The binder covers a surface of a MarR family transcriptional regulator from Microbacteriaceae, made mostly of loops and a short stretch of strand, where hydrophobic side chains lie beside acidic ones.

The target sequence is: MDTLPQVDALRGVSRSAFGQSYRLELMLAIARSEDGLCTLTELAQQTGVAMSSLQRPFQSLVDVGLISPVPDADSRYRYFLRNPSAAWTWAVELASAAQAR

The starting design, a 63-residue helical minibinder, is: MTKSEEIEDRMKIVVIAYGILMRRLEKNGEATDENVSDLLKKASDRYEQLGKEAEEQKKKEAQ

Folding the sequences together gives this model.
Amino acid sequence: MDTLPQVDALRGVSRSAFGQSYRLELMLAIARSEDGLCTLTELAQQTGVAMSSLQRPFQSLVDVGLISPVPDADSRYRYFLRNPSAAWTWAVELASAAQAR
Amino acid sequence: MTKSEEIEDRMKIVVIAYGILMRRLEKNGEATDENVSDLLKKASDRYEQLGKEAEEQKKKEAQ
């Protein structure tokens, strides 16, 4: 996919802050969830990033406790819940800084 | 799974998610009347919103 310069700047900041190209835009999508719920499929649709490219940065968010699986055996999707953290505010600040240059 | 069924699935999970959030308020000593009332209102509003979306989607799927 051809990307706009603003997306490249966002991914550059993501690499500098997190060591991974897609983590920042992934965090932004999760931060925007109104109820705090997300699935990997939904996040791939929202970001336009292939699901295979999101698996590792998504798992890293789980590993550090920024999102946690919702225990529910009856759902067709594996839902995760956004946990309170300053990291979400910081992601927004990083995105704003990337757009300002 | 149809789109309306996906929304209804999320409605079920929303109830569980807000239960988790309520338990966190209690655990952290943050379960003031204001915080509890706010969280309950958010849960009720979100559930109602999703219910309306599911019903609208069912109408589209019936056409």
């Amino acid at each position: 996919m051809d990307t706009l310069p603003q997306v490249d700047a966002l991914r550059g900041v993501s690499r500098s802050a997190f060591g991974q190209s897609y983590r920042l835009e992934l965090m932004l999508a999760i931060a925007r969830s109104e109820d705090g719920l997300c699935t990997l499929t939904e996040l791939a649709q929202q970001t336009g990033v292939a699901m295979s490219s999101l698996q590792r940065p998504f798992q890293s968010l789980v590993d550090v406790g920024l999102i946690s699986p919702v225990p529910d055996a009856d759902s067709r999707y594996r839902y995760f819940l956004r946990n309170p953290s300053a990291a979400w505010t910081w992601a927004v600040e990083l995105a704003s800084a990337a757009q300002a240059r | 799974m149809t789109k309306s069924e996906e929304i209804e699935d999320r409605m079920k999970i929303v109830v569980i998610a807000y239960g988790i959030l309520m338990r966190r308020l209690e655990k952290n000593g943050e379960a003031t009347d204001e915080n509890v009332s706010d969280l309950l209102k958010k849960a009720s509003d979100r559930y109602e919103q999703l219910g309306k979306e599911a019903e609208e989607q069912k109408k589209k799927e019936a056409q």

Every structure and binding outcome here is a computed prediction, untested by experiment. Each variant is made from, and compared with, the best so far, called the working design.

## E6K

Binder E6, on the first helix, hydrogen-bonds to and rests against target Y77. Is binding lost with E6K?

No, predicted binding is preserved, and the working design stands. Lysine keeps both interactions, suggesting that Y77 accepts either charge.

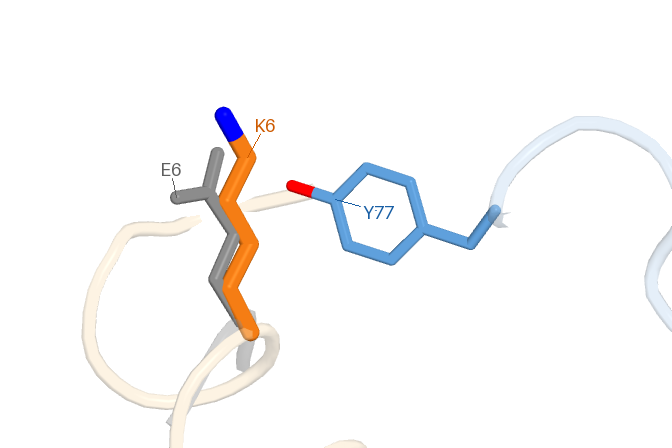
E6K beside target Y77, with the old side chain gray, the new one orange and target residues blue. Dashes in these pictures mark polar contacts in a single prediction; the discussion ignores those that don't recur across predictions.

## R10H

Binder R10, on the first helix, forms salt bridges with target D35 and E42, hydrogen-bonds to L37's backbone and touches L37 and Y79. Does R10H bind more tightly or more loosely?

Neither; it is predicted to bind about as well, and is not adopted. The binder sits differently, with H10 against target P71, so histidine is not simply doing arginine's job.

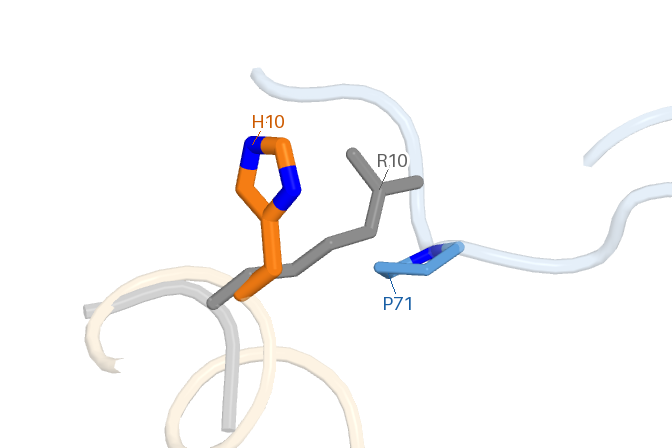
R10H near target P71, with the old binder laid onto the new pose.

## R10M and R24Q

Binder R10 pairs with the target's acids, while R24, further along the helix, hydrogen-bonds to target N83. Do R10M and R24Q together favor or disfavor binding?

They strongly disfavor predicted binding and are dropped. No reliable pose emerges. Losing the salt bridges may matter, but the swaps cannot be separated.

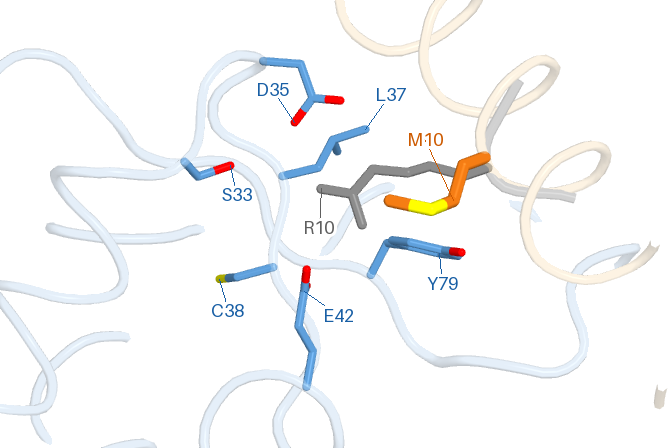
R10M laid onto the earlier pose, near target D35, L37 and E42.

## A17I

Binder A17, midway along the first helix, nestles against target L37 and L81. What would you expect from A17I?

Expect much weaker binding; alanine stays. The model cannot place the binder confidently, perhaps because a bulky, branched side chain holds the helix off these leucines.

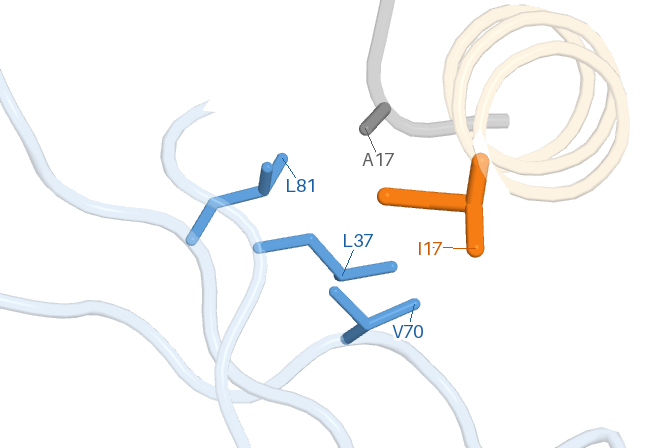
A17I among target L37, V70 and L81.

## R24W

Binder R24 offers a hydrogen bond to target N83. Is binding lost with R24W?

No, predicted binding improves, and this becomes the working design. Tryptophan lies against target P84, which binder L21 now also reaches, while binder I13 leaves target S75. Proline's nonpolar ring plausibly suits an aromatic partner.

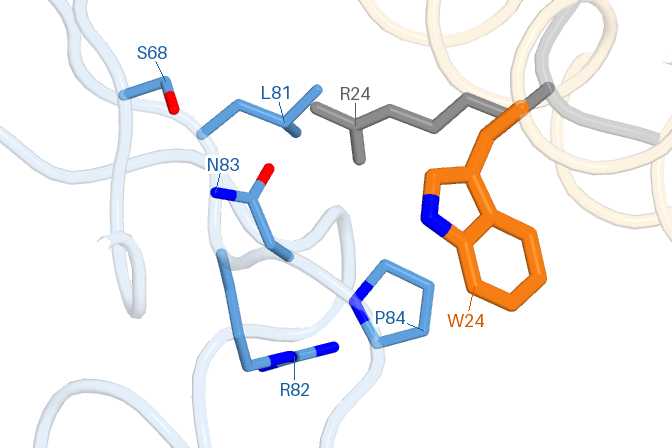
R24W near target L81, N83 and P84.

## I20R

Binder I20, on the first helix, leans on target L81. Is the hold tighter or looser with I20R?

Far looser, by prediction, so isoleucine stays. Arginine still touches L81 and hydrogen-bonds to target P69's backbone, and binder Y18 bonds to target D35. However, binder R10 loses its D35 salt bridge and L37 backbone bond, and A17 leaves L81. Accommodating a long, charged side chain seems to disturb the surrounding fit.

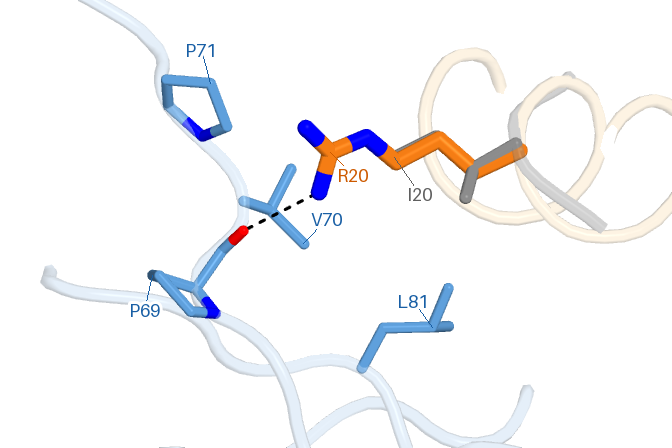
I20R near target P69, V70 and L81.

## R10I

Binder R10 reaches target D35, E42 and the L37 backbone. Does R10I alone favor or disfavor binding?

It heavily disfavors predicted binding, yields no dependable pose and is discarded. Isoleucine can supply none of those polar bonds and, unlike histidine, apparently finds no alternative arrangement.

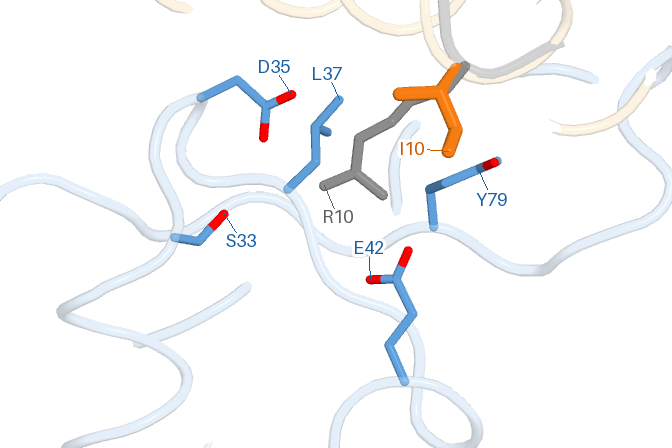
R10I laid onto the earlier pose, near target D35, L37 and E42.

## A17V and W24R

Binder A17 meets target L37 and L81, and W24 covers target P84. What would you expect from A17V with W24R?

Expect far weaker binding; neither is kept. The pose changes: V17 touches target L37, V70 and L81, while R24 takes the D35, E42 and L37 contacts formerly made by R10. Reverting W24 surrenders an earlier gain, and valine may crowd the site as isoleucine seemed to.

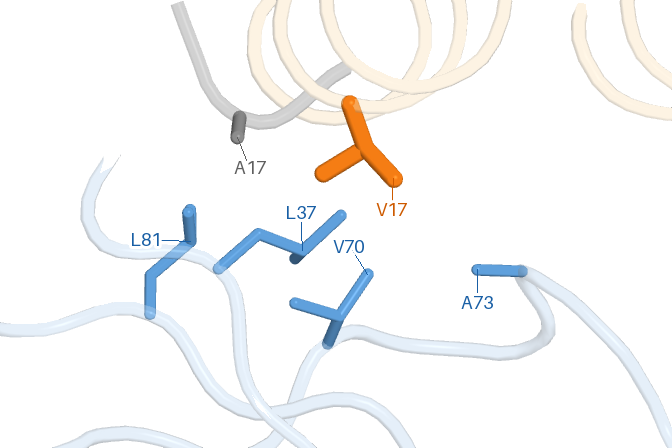
A17V among target L37, V70 and L81.

## R10S and Y18F

Binder R10 bridges the target's acids, while Y18, on the same helix, only grazes target E34 and D35. Is binding lost with R10S and Y18F?

Yes, predicted binding falls steeply, with no trustworthy pose, and both are dropped. Serine is probably too short to replace arginine, though losing tyrosine's hydroxyl could contribute.

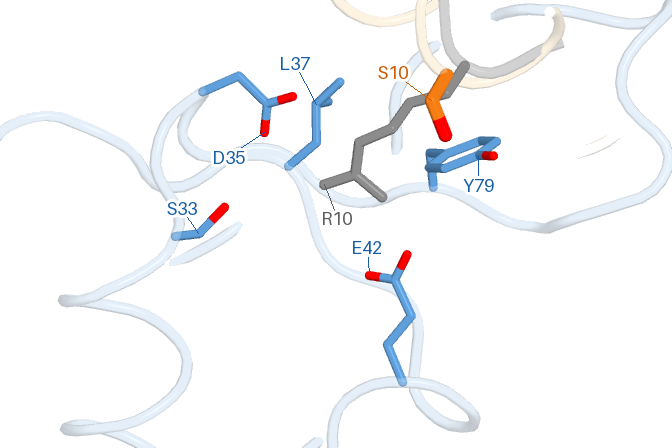
R10S laid onto the earlier pose, near target D35, L37 and E42.

## L50A

Binder L50, on the second helix, just brushes target D35. Does L50A bind more tightly or more loosely?

Much more loosely, the model predicts, so leucine stays. No convincing pose forms. So faint a contact cannot explain this; leucine may help support the binder's own fold.

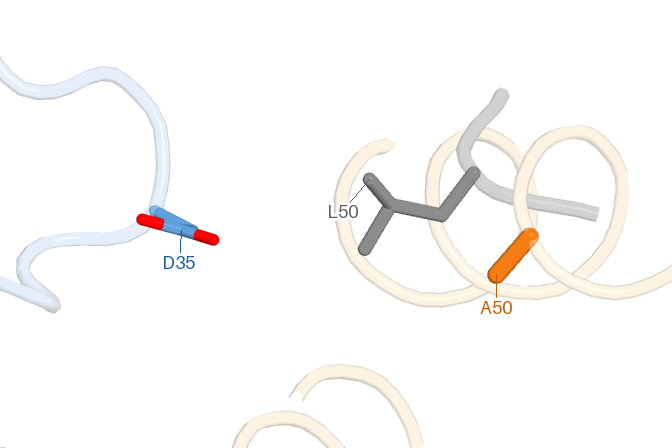
L50A near target D35.

## R46F

Binder R46, on the second helix, lies against target E34 and D35 in salt bridges. Does R46F favor or disfavor binding?

It sharply disfavors predicted binding and is rejected. The binder's placement becomes uncertain, probably because an uncharged ring cannot pair with this acidic loop.

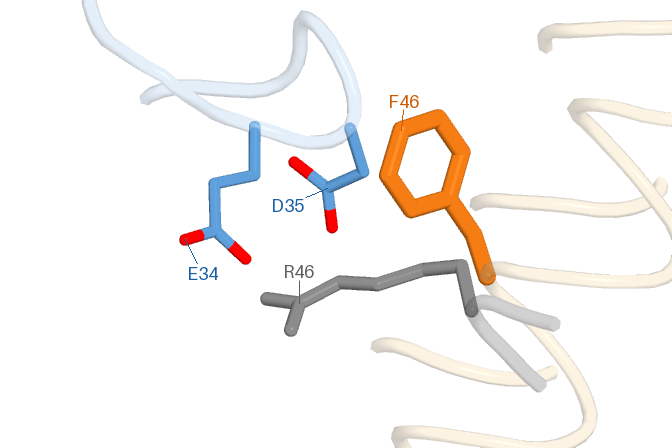
R46F near target E34 and D35.

## E6L and L50H

Binder E6 hydrogen-bonds to target Y77, and L50 skims target D35. What would you expect from E6L with L50H?

Expect much weaker binding, with no settled pose; both are set aside. Leucine cannot make the Y77 hydrogen bond, and histidine may disturb packing around position 50, but neither effect is isolated.

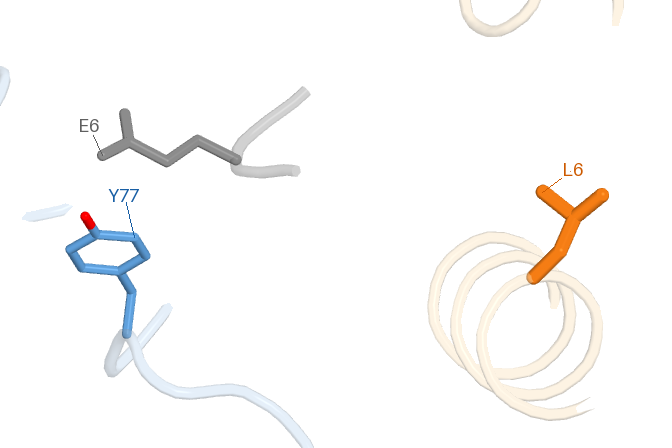
E6L laid onto the earlier pose, beside target Y77.

## W24F and L50Y

Binder W24 rests on target P84, while L50 hardly reaches target D35. Is binding lost with W24F and L50Y?

Yes, predicted binding declines, and the working design stands. F24 retains P84 and Y50 hydrogen-bonds to D35, but binder V14 loses its D35 contact and R46 its D35 salt bridge. New hydrogen bonds from binder D9 and R46 apparently fail to compensate. Either swap could be responsible.

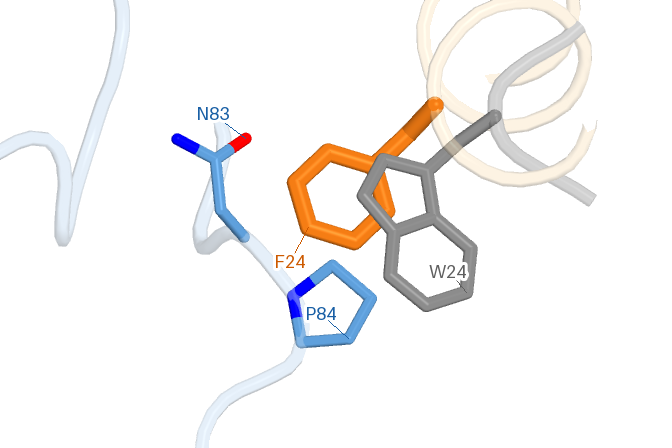
W24F near target N83 and P84.

## I13M and V36Q

Binder I13, on the first helix, sits among target L37, V70, D72 and Y79; V36, on the second, makes no lasting target contact. Do I13M and V36Q tighten or loosen binding?

They tighten it in the prediction, and both enter the working design. M13 keeps the same neighbors and Q36 stays clear of the target, while binder R10 leaves Y79 and I16 leaves V70. The contacts do not explain the gain; flexible methionine might fit better, or glutamine might suit the binder's helix.

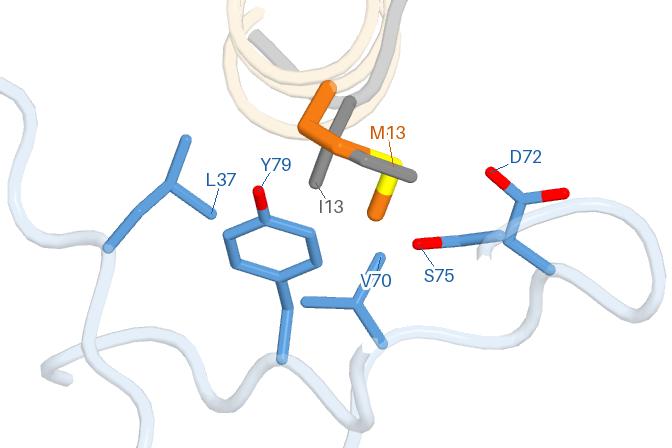
I13M among target L37, V70, D72 and Y79.

## D9S

Binder D9, on the first helix, hydrogen-bonds to target S75. Does D9S favor or disfavor binding?

Neither, by prediction, and aspartate stays. Serine merely grazes target Y79, and binder E6 loses hold of Y77, suggesting that these peripheral contacts are dispensable.

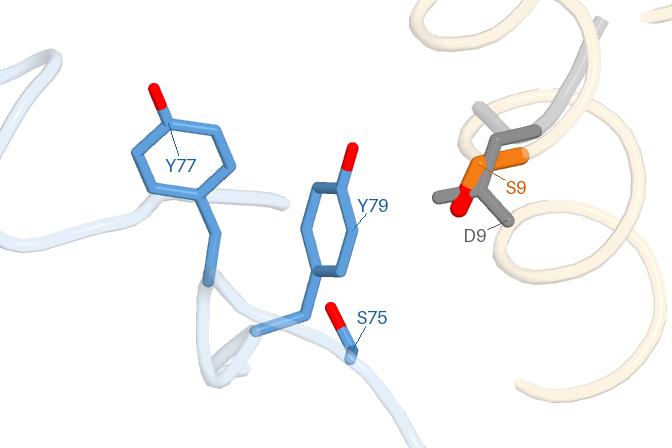
D9S near target S75, Y77 and Y79.

## E6K and L21R

Binder E6 bonds to target Y77, and L21, on the first helix, nestles against target L81 and P84. What would you expect from E6K with L21R?

Expect weaker binding; neither is adopted. K6 touches Y77 without a hydrogen bond. R21 keeps L81 and bonds to target D35's backbone, but leaves P84 and approaches the positively charged target R82, while binder A17 loses L37. Since E6K alone was neutral on the starting design, L21R is the likelier cause.

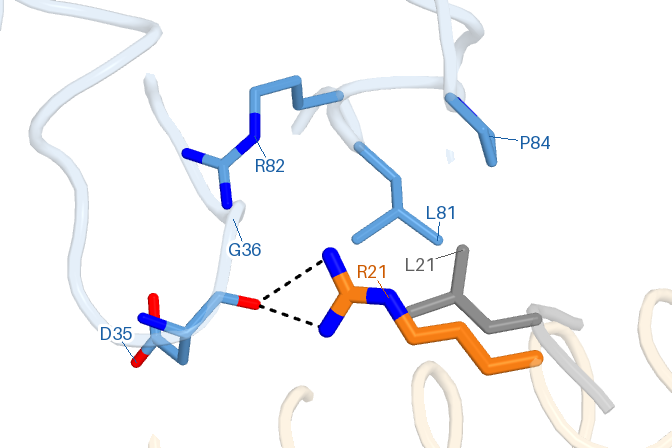
L21R near target D35, L81, R82 and P84.

## What the target wants

The best design carries I13M, R24W and V36Q, and is predicted to bind far better than the start: MTKSEEIEDRMKMVVIAYGILMRWLEKNGEATDENQSDLLKKASDRYEQLGKEAEEQKKKEAQ

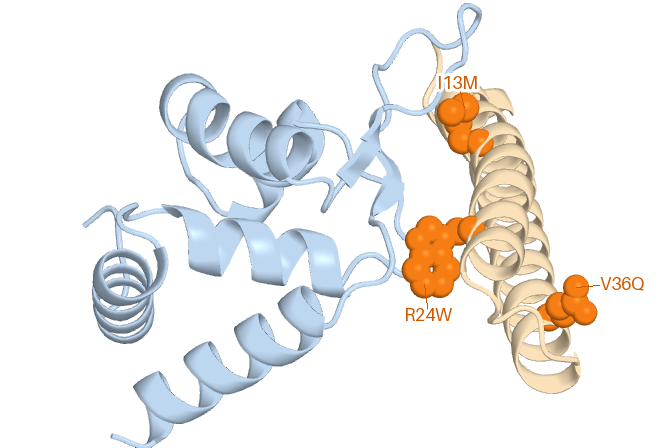
The final complex, target pale blue and binder pale orange, with changed side chains as orange spheres.

The predictions favor a hydrophobic stripe along the binder's first helix: M13 among target L37, V70 and Y79, small A17 against L37 and L81, I20 and L21 on L81, and aromatic W24 over P84. Beside it, they favor binder arginines at 10 and 46, facing target D35 and E42, and E34 and D35, respectively. Histidine at 10 holds its own only in another pose.

Binder positions 6 and 9 tolerate the polar alternatives tried, whereas leucine at 50 is best retained despite its slight contact. The predictions argue against branched bulk at 17, arginine at 20 or 21, and hydrophobic replacements for the arginines that face the target's acids.